Single changes in a nanobody against a Bacillota aldolase

A lysine on a β-strand, the residue that forms a Schiff base with substrate in this enzyme family, marks the site examined on the bifunctional 2-keto-4-hydroxyglutarate aldolase/2-keto-3-deoxy-6-phosphogluconate aldolase from Bacillota. The binder was a 122-residue nanobody (VHH). All structures and outcomes were predicted by computation, and none was measured.

Target sequence: MRKEQVIENVMKSGLIVVVRAQSAEEAYRITDACLEGGVKLIEITFTVKGAHHVIEELSKKYDEKDLILGAGTVMDEQTARTAILSGAQYIIAPHLDIPTVTMCHRYRVVAMPGCMTPREISMATEAGVDIVKVFPGEVLGTQFIKAVKGPMPYLNLVVNGGVNENNAKDWIKAGACGVGVGGNITKYAKTGEYHKITATAKQILNSIKEAKEALNG

Starting nanobody: QVQLVESGGGVVQPGRSLRLSCAASGFDHTPDAVGWYRQAPGKQRELVASISTSDDITNYADSVKGRFTISRDNSKNTMYLQMNSLKPEDTAVYYCATMTIDLEEDTFEMHWGQGTQVTVSS

Co-folded model of the target and the binder:
Amino acid sequence: MRKEQVIENVMKSGLIVVVRAQSAEEAYRITDACLEGGVKLIEITFTVKGAHHVIEELSKKYDEKDLILGAGTVMDEQTARTAILSGAQYIIAPHLDIPTVTMCHRYRVVAMPGCMTPREISMATEAGVDIVKVFPGEVLGTQFIKAVKGPMPYLNLVVNGGVNENNAKDWIKAGACGVGVGGNITKYAKTGEYHKITATAKQILNSIKEAKEALNG
Amino acid sequence: QVQLVESGGGVVQPGRSLRLSCAASGFDHTPDAVGWYRQAPGKQRELVASISTSDDITNYADSVKGRFTISRDNSKNTMYLQMNSLKPEDTAVYYCATMTIDLEEDTFEMHWGQGTQVTVSS
């Protein structure tokens, strides 16, 4: 999928599910449950044992119209190159690392570095980042989104950390283009309740859609 | 081991002020952010105010903006919440918290105090 199409799908969907799992099998089951709920964007974290293999297998199993696959917890350019080679179409990092961003851009892959301050966001924008990950949202609050978008209204922000089915809409209303949600969706895998993953994902997607429609009138 | 001890809670009349304190100890390194949260009966815990420790950038919930002020004293490892013009809606248990980003796990970790009750009533 072209970089521009990935960006468009992030903006349209507004939800990236972060899959942190104890095994490849758990990662596959969480992914399946999320897709059943209407999720299109999945991030496999490099904390998953054999994450590169999981990314490769998922990219073979699903057409890119059904699953837009990213890699998370990408700490350096070597890991980014490995993830890209395995089939990742976007790279998400917990921090801003310029060499990692450069690696992604060399191969025309979307990079979403994690930023906590206006200075980091400005540096990411200068490096050509199209979508900035704001992390952790629970500490920064929705007012942070309003505050940075005032002087930089062109920013595309995806908020991670503490996002759930009750507050996702508030992030969108504050000006975020999307949210990343991990444990608040995936926690039900620990109890084998995969139907709750599906239901929660669907609820969040609907809440985002309603919030985006309300903003557009 | 991380310890957070709140003090300064109590019962006050509407329009009055309170100052909450949070003494912190047991950190291996400076947290990435510190803040105050509150939980009213039957409601979810909400962010009241926070400070990013790298840039000293403050954030406030809309409901407390202009009335509450968060501050910290790094020499004493103490954080404060000045609460002015208190309303009955501010009645809650107030929690001091710290946040540390775990880059290797791509997560964040919260450490919480025990909470201090603030009651605003006639």

Residues were numbered sequentially along each chain, not by an antibody scheme. Each mutant carried one change in the binder and was compared with the parent sequence, meaning the best design up to that point.

(1) F108Y added a hydroxyl to a CDR3 ring whose contacts were unknown, because the starting nanobody could not be placed reliably on the target. The mutant ranked far better and became the parent sequence. Y108 lay against target F135, P136, E138 and G161, and hydrogen-bonded to E138 and the G162 backbone. The hydroxyl probably anchored the ring between these target loops.

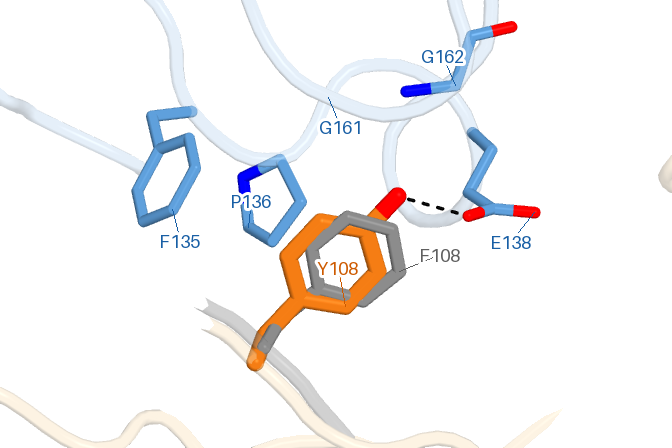
F108Y beside target F135, P136, E138, G161 and G162, with the old side chain in gray, the new one in orange and target residues in blue. In every panel, a dashed line is a polar contact in that particular model; a bond that most other predictions lack is treated as absent in the text.

(2) M99V shortened a CDR3 side chain that had touched target M116, P136 and V139. The change was predicted to stabilize the complex and was kept. V99 retained only V139, while binder I101 took over M116 and P136, and binder M110 moved from V139 to E138. Binder D55 lost a hydrogen bond to target T117. The compact valine may have let its neighbors settle onto this nonpolar patch.

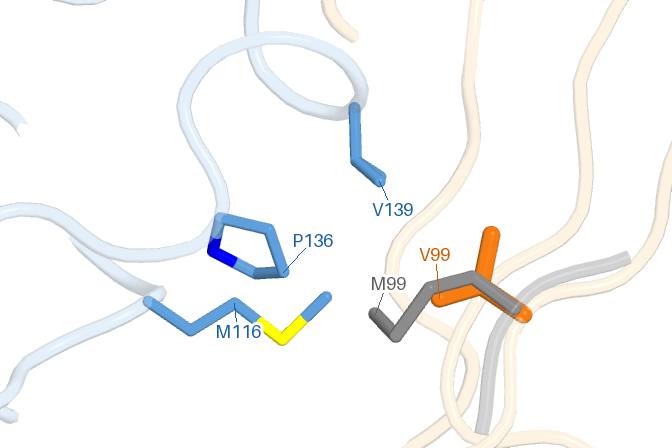
M99V with target M116, P136 and V139.

(3) D55G removed a CDR2 side chain that rested on target T117. The predicted effect was strongly negative, and no dependable binding arrangement emerged. That contact alone hardly explained so large a loss, and glycine may also have made the loop too flexible.

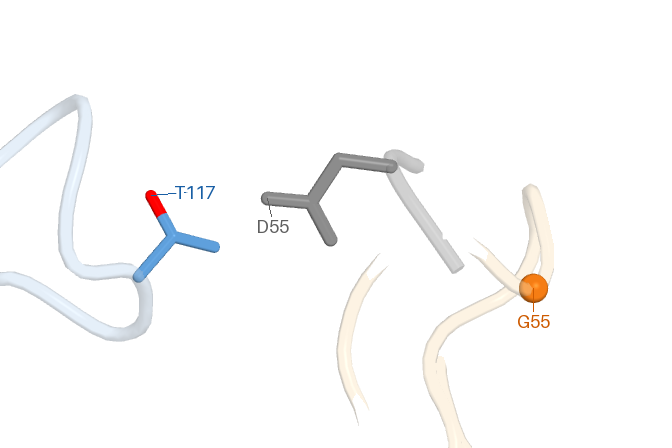
D55G near target T117, with the mutant laid onto the pose of the parent sequence.

(4) Y108N put a small amide in place of the CDR3 tyrosine that engaged target F135, P136, E138, G161 and G162. This mutant ranked far worse, and its position on the target became uncertain. Asparagine can form hydrogen bonds, but it presumably lacked the reach and packing surface of the ring.

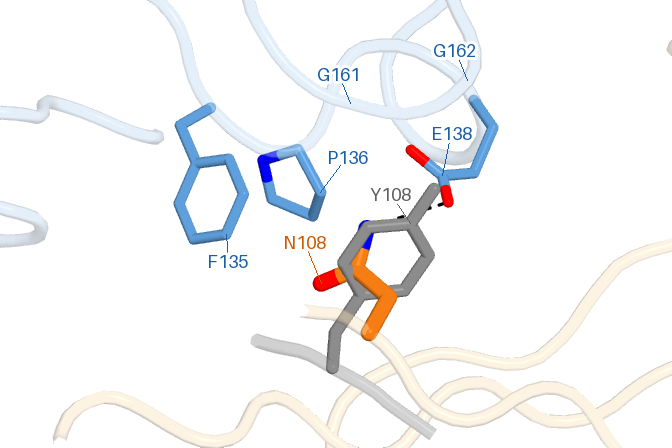
Y108N with target F135, P136, E138, G161 and G162.

(5) D32G removed a CDR1 side chain that only grazed target M116. It was predicted to be very harmful, leaving the nanobody without a well-defined placement. The contacts did not account for this, although aspartate may have supported the shape of the loop.

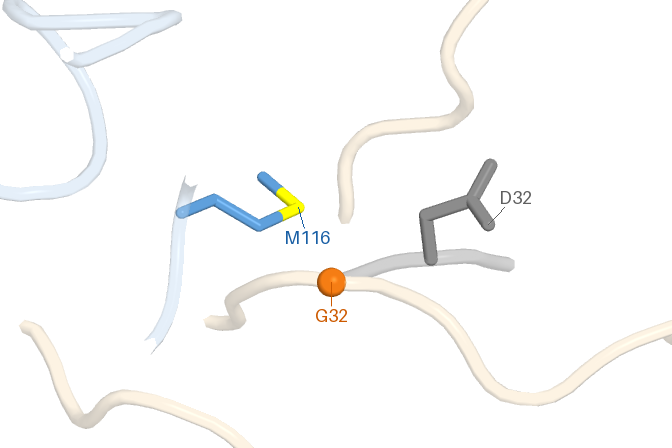
D32G beside target M116.

(6) S50I replaced a CDR2 serine that touched target V139 and hydrogen-bonded to its backbone. The change was predicted to destabilize the complex. I50 made only glancing contact with target V139 and L140, and the hydrogen bond from binder Y37 shifted from the E138 backbone to that of V139. Among other rearrangements, binder N59 left target L140. A bulkier side chain with no hydroxyl seemed poorly suited to this stretch of backbone, despite the hydrophobic residues around it.

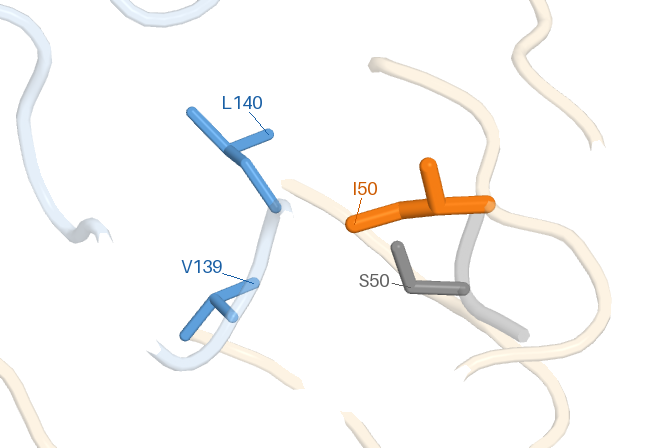
S50I with target V139 and L140.

(7) D106M altered a CDR3 aspartate that formed a salt bridge with the target lysine, K133, and hydrogen-bonded to the side chain and backbone of target T73. It also touched target P94, bonded to R20 through its own backbone and lay near the like charge of E43. The mutant ranked worse. M106 leaned on target I92 and P94 with none of the polar bonds, and binder E104 replaced L103 against target M75. The polar network was apparently worth more than the new packing and any relief of charge repulsion.

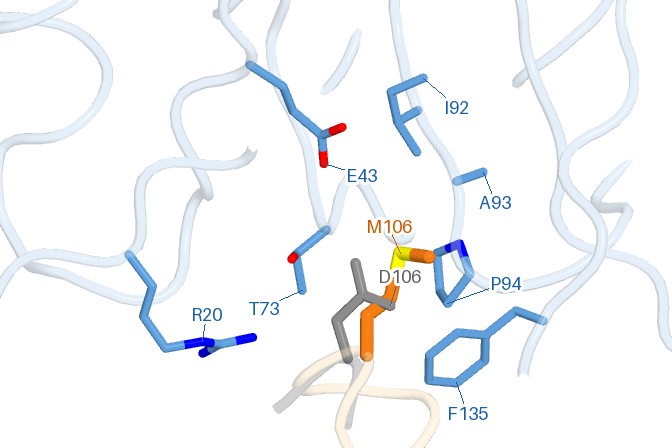
D106M among target R20, E43, T73, I92, A93, P94 and F135.

(8) T107E placed an acid at a CDR3 position that brushed target R20 and F135. It was predicted to be harmless but no help, and was not retained. E107 lay along R20 and formed a salt bridge with it, while binder L103 lost contact with target M75. That loss, or the cost of ordering and desolvating the charged side chains, may have offset the new pairing.

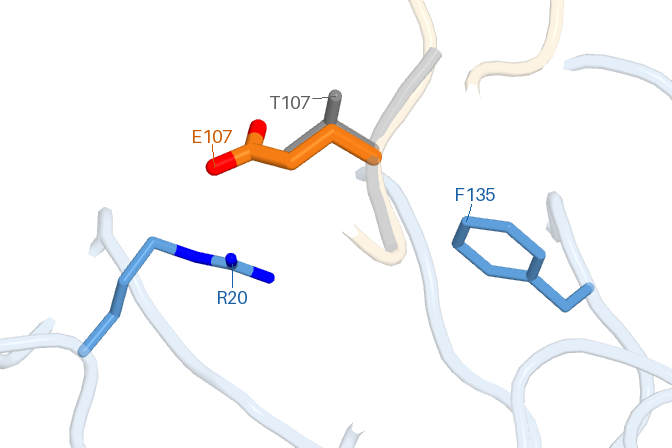
T107E with target R20 and F135.

(9) Y108R exchanged the CDR3 tyrosine, seated on target F135, P136 and G161 and bonded to E138 and G162, for a flexible cation. The change was predicted to destabilize the complex severely, and no trustworthy pose remained. Arginine might in principle pair with E138, but charge appeared to be no substitute for the fit of the ring.

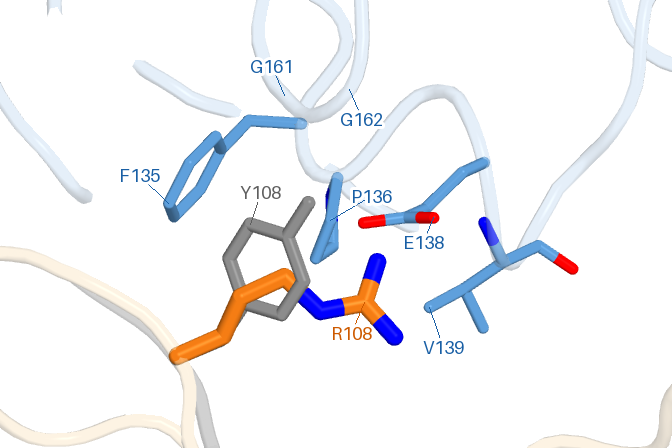
Y108R laid onto the pose of the parent sequence, with target F135, P136, E138, V139, G161 and G162.

(10) Y108F took the hydroxyl from the same tyrosine, which hydrogen-bonded to target E138 and G162. The predicted effect was negative. F108 still touched target F135, P136, E138 and G161, but the hydrogen bonds disappeared, as did the contact of binder L47 with target L140. Together with the asparagine and arginine mutants, this suggested that the ring sustained the pose and the hydroxyl reinforced it. Unlike the starting nanobody, this mutant had a defined pose, and V99 was the only difference between them.

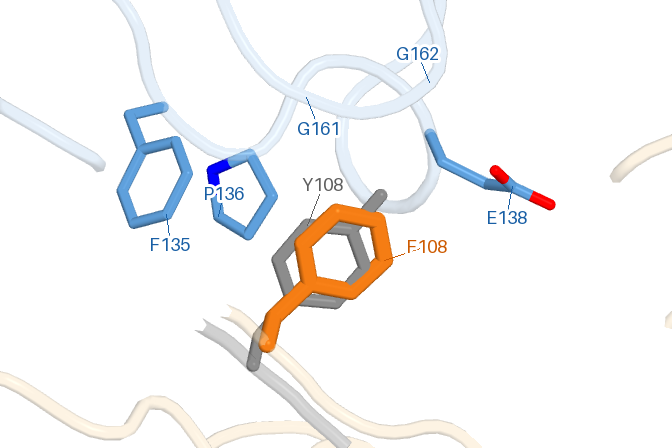
Y108F with target F135, P136, E138, G161 and G162.

(11) I57T made a CDR2 residue lying on target P118 smaller and more polar. Predicted to be helpful, it entered the parent sequence. T57 still touched P118, while binder D62 traded a salt bridge with target K146 for packing and a hydrogen bond with Q143. Threonine may have suited a partly exposed position, but the contacts gave no clear cause.

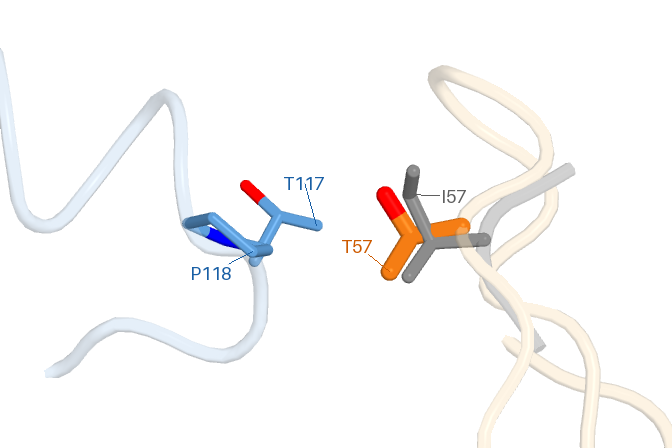
I57T beside target T117 and P118.

(12) S52Y introduced a large ring where a CDR2 serine had lightly touched target M116, T117 and L140. The mutant ranked worse than the parent sequence. Y52 pressed against target M116, V139 and L140, and binder D62 regained its salt bridge with K146, but binder D55 came away from T117. The ring may have been too large to fit without displacing the rest of CDR2.

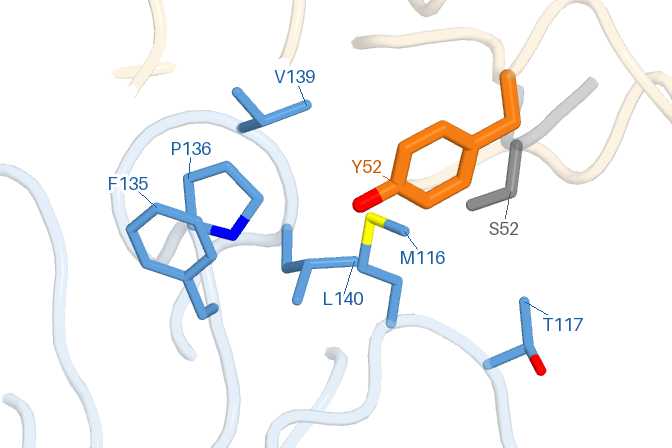
S52Y among target M116, T117, F135, P136, V139 and L140.

(13) H29S changed a CDR1 residue that had no persistent contact with the target. The predicted effect was neutral, so histidine stayed. Serine likewise found no partner, as expected for a position outside the interface. Binder D62 switched from target Q143 back to K146, which suggested that its choice of partner mattered little.

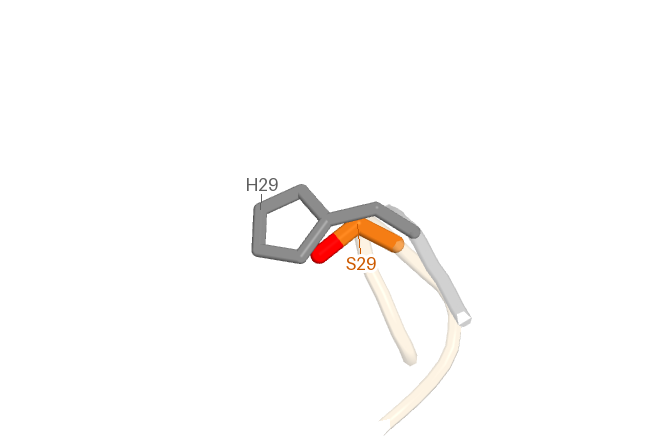
H29S, with no target residue near enough to be drawn.

(14) S52V put a small branched side chain in place of the CDR2 serine that skimmed target M116, T117 and L140. It was predicted to stabilize the complex and was carried forward. V52 sat against M116 and T117, and contacts elsewhere were unchanged. Valine probably filled a space that serine left open and tyrosine overfilled.

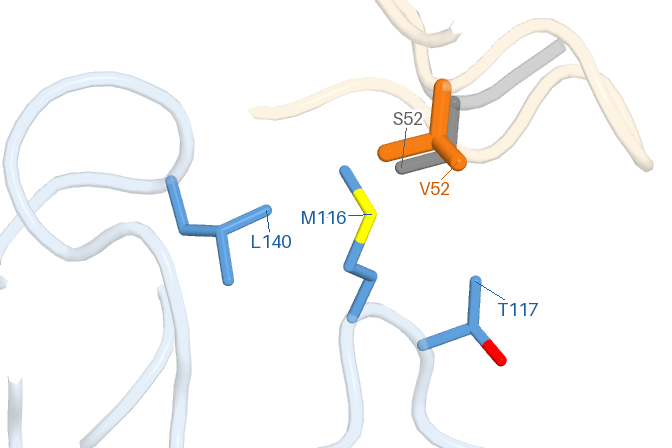
S52V with target M116, T117 and L140.

(15) N59V replaced a CDR2 asparagine that rested against target L140. The mutant ranked about the same and was set aside. V59 touched target Q143 and F144 instead, and binder A33 and T57 made contact with target V139 and P118, respectively. Target R20 gained a salt bridge with binder E105 but lost its hydrogen bond to the backbone of binder D106. These exchanges seemed to balance.

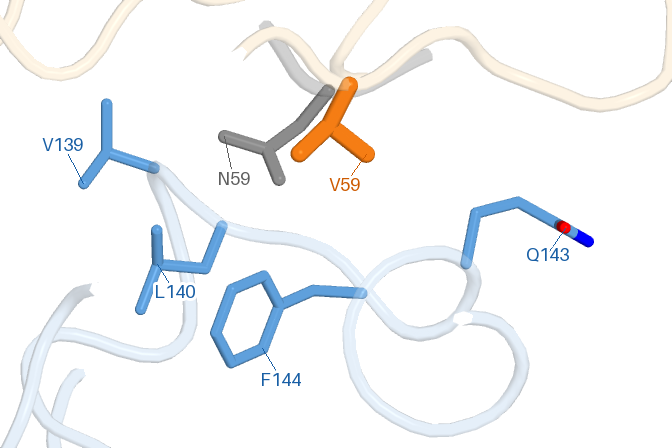
N59V with target V139, L140, Q143 and F144.

(16) L103Y enlarged a CDR3 residue that covered target M75, P94 and H95. It was predicted to be neither helpful nor harmful, and leucine was retained. Y103 covered the same residues, so this patch appeared to accept either an aliphatic or an aromatic side chain.

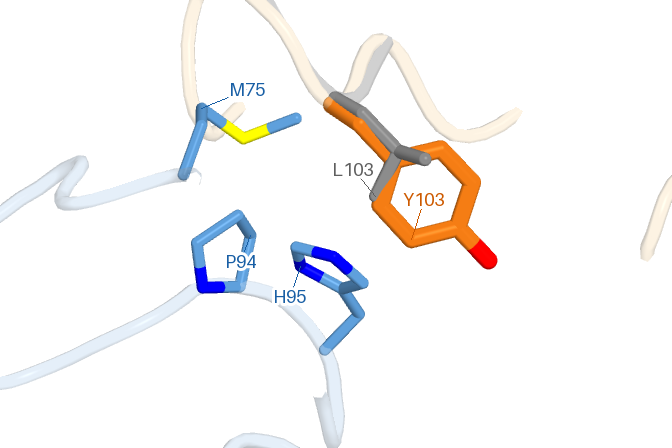
L103Y with target M75, P94 and H95.

The best design was mutant 14, which combined F108Y, M99V, I57T and S52V. It ranked far better than the starting nanobody, and its interface was predicted with confidence.

Final nanobody: QVQLVESGGGVVQPGRSLRLSCAASGFDHTPDAVGWYRQAPGKQRELVASIVTSDDTTNYADSVKGRFTISRDNSKNTMYLQMNSLKPEDTAVYYCATVTIDLEEDTYEMHWGQGTQVTVSS

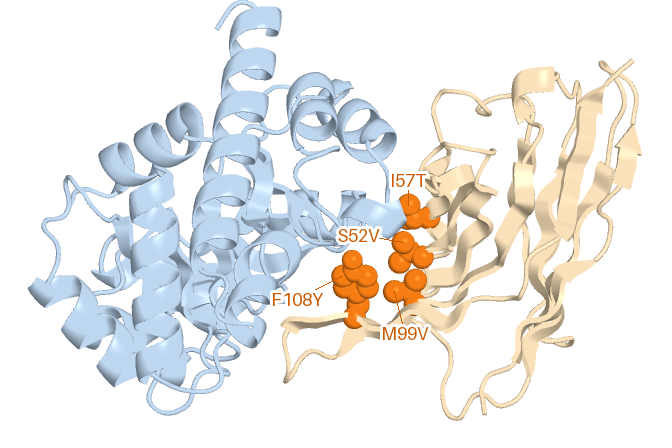
The whole final complex, with the target in pale blue, the binder in pale orange and side chains that differ from the start as orange spheres.

Against this target, the predictions favored a CDR3 anchored by an aromatic and an acidic residue. Binder position 108 called for tyrosine, with its ring on target F135 and P136 and hydrogen bonds to E138 and G162. Position 106 did better with aspartate, facing target K133 and T73, than with methionine. Along target M116, T117 and V139, compact side chains were preferred: valine at binder positions 52 and 99, and a hydrogen-bonding serine at 50. Threonine outranked isoleucine at 57, whereas the changes tried at 29, 59, 103 and 107 made little difference.

The predictions disfavored losing the ring or hydroxyl at 108, removing the acid at 106, and fitting isoleucine at 50 or tyrosine at 52. They also weighed heavily against glycine in place of binder D32 or D55, even though those residues made little contact with the target.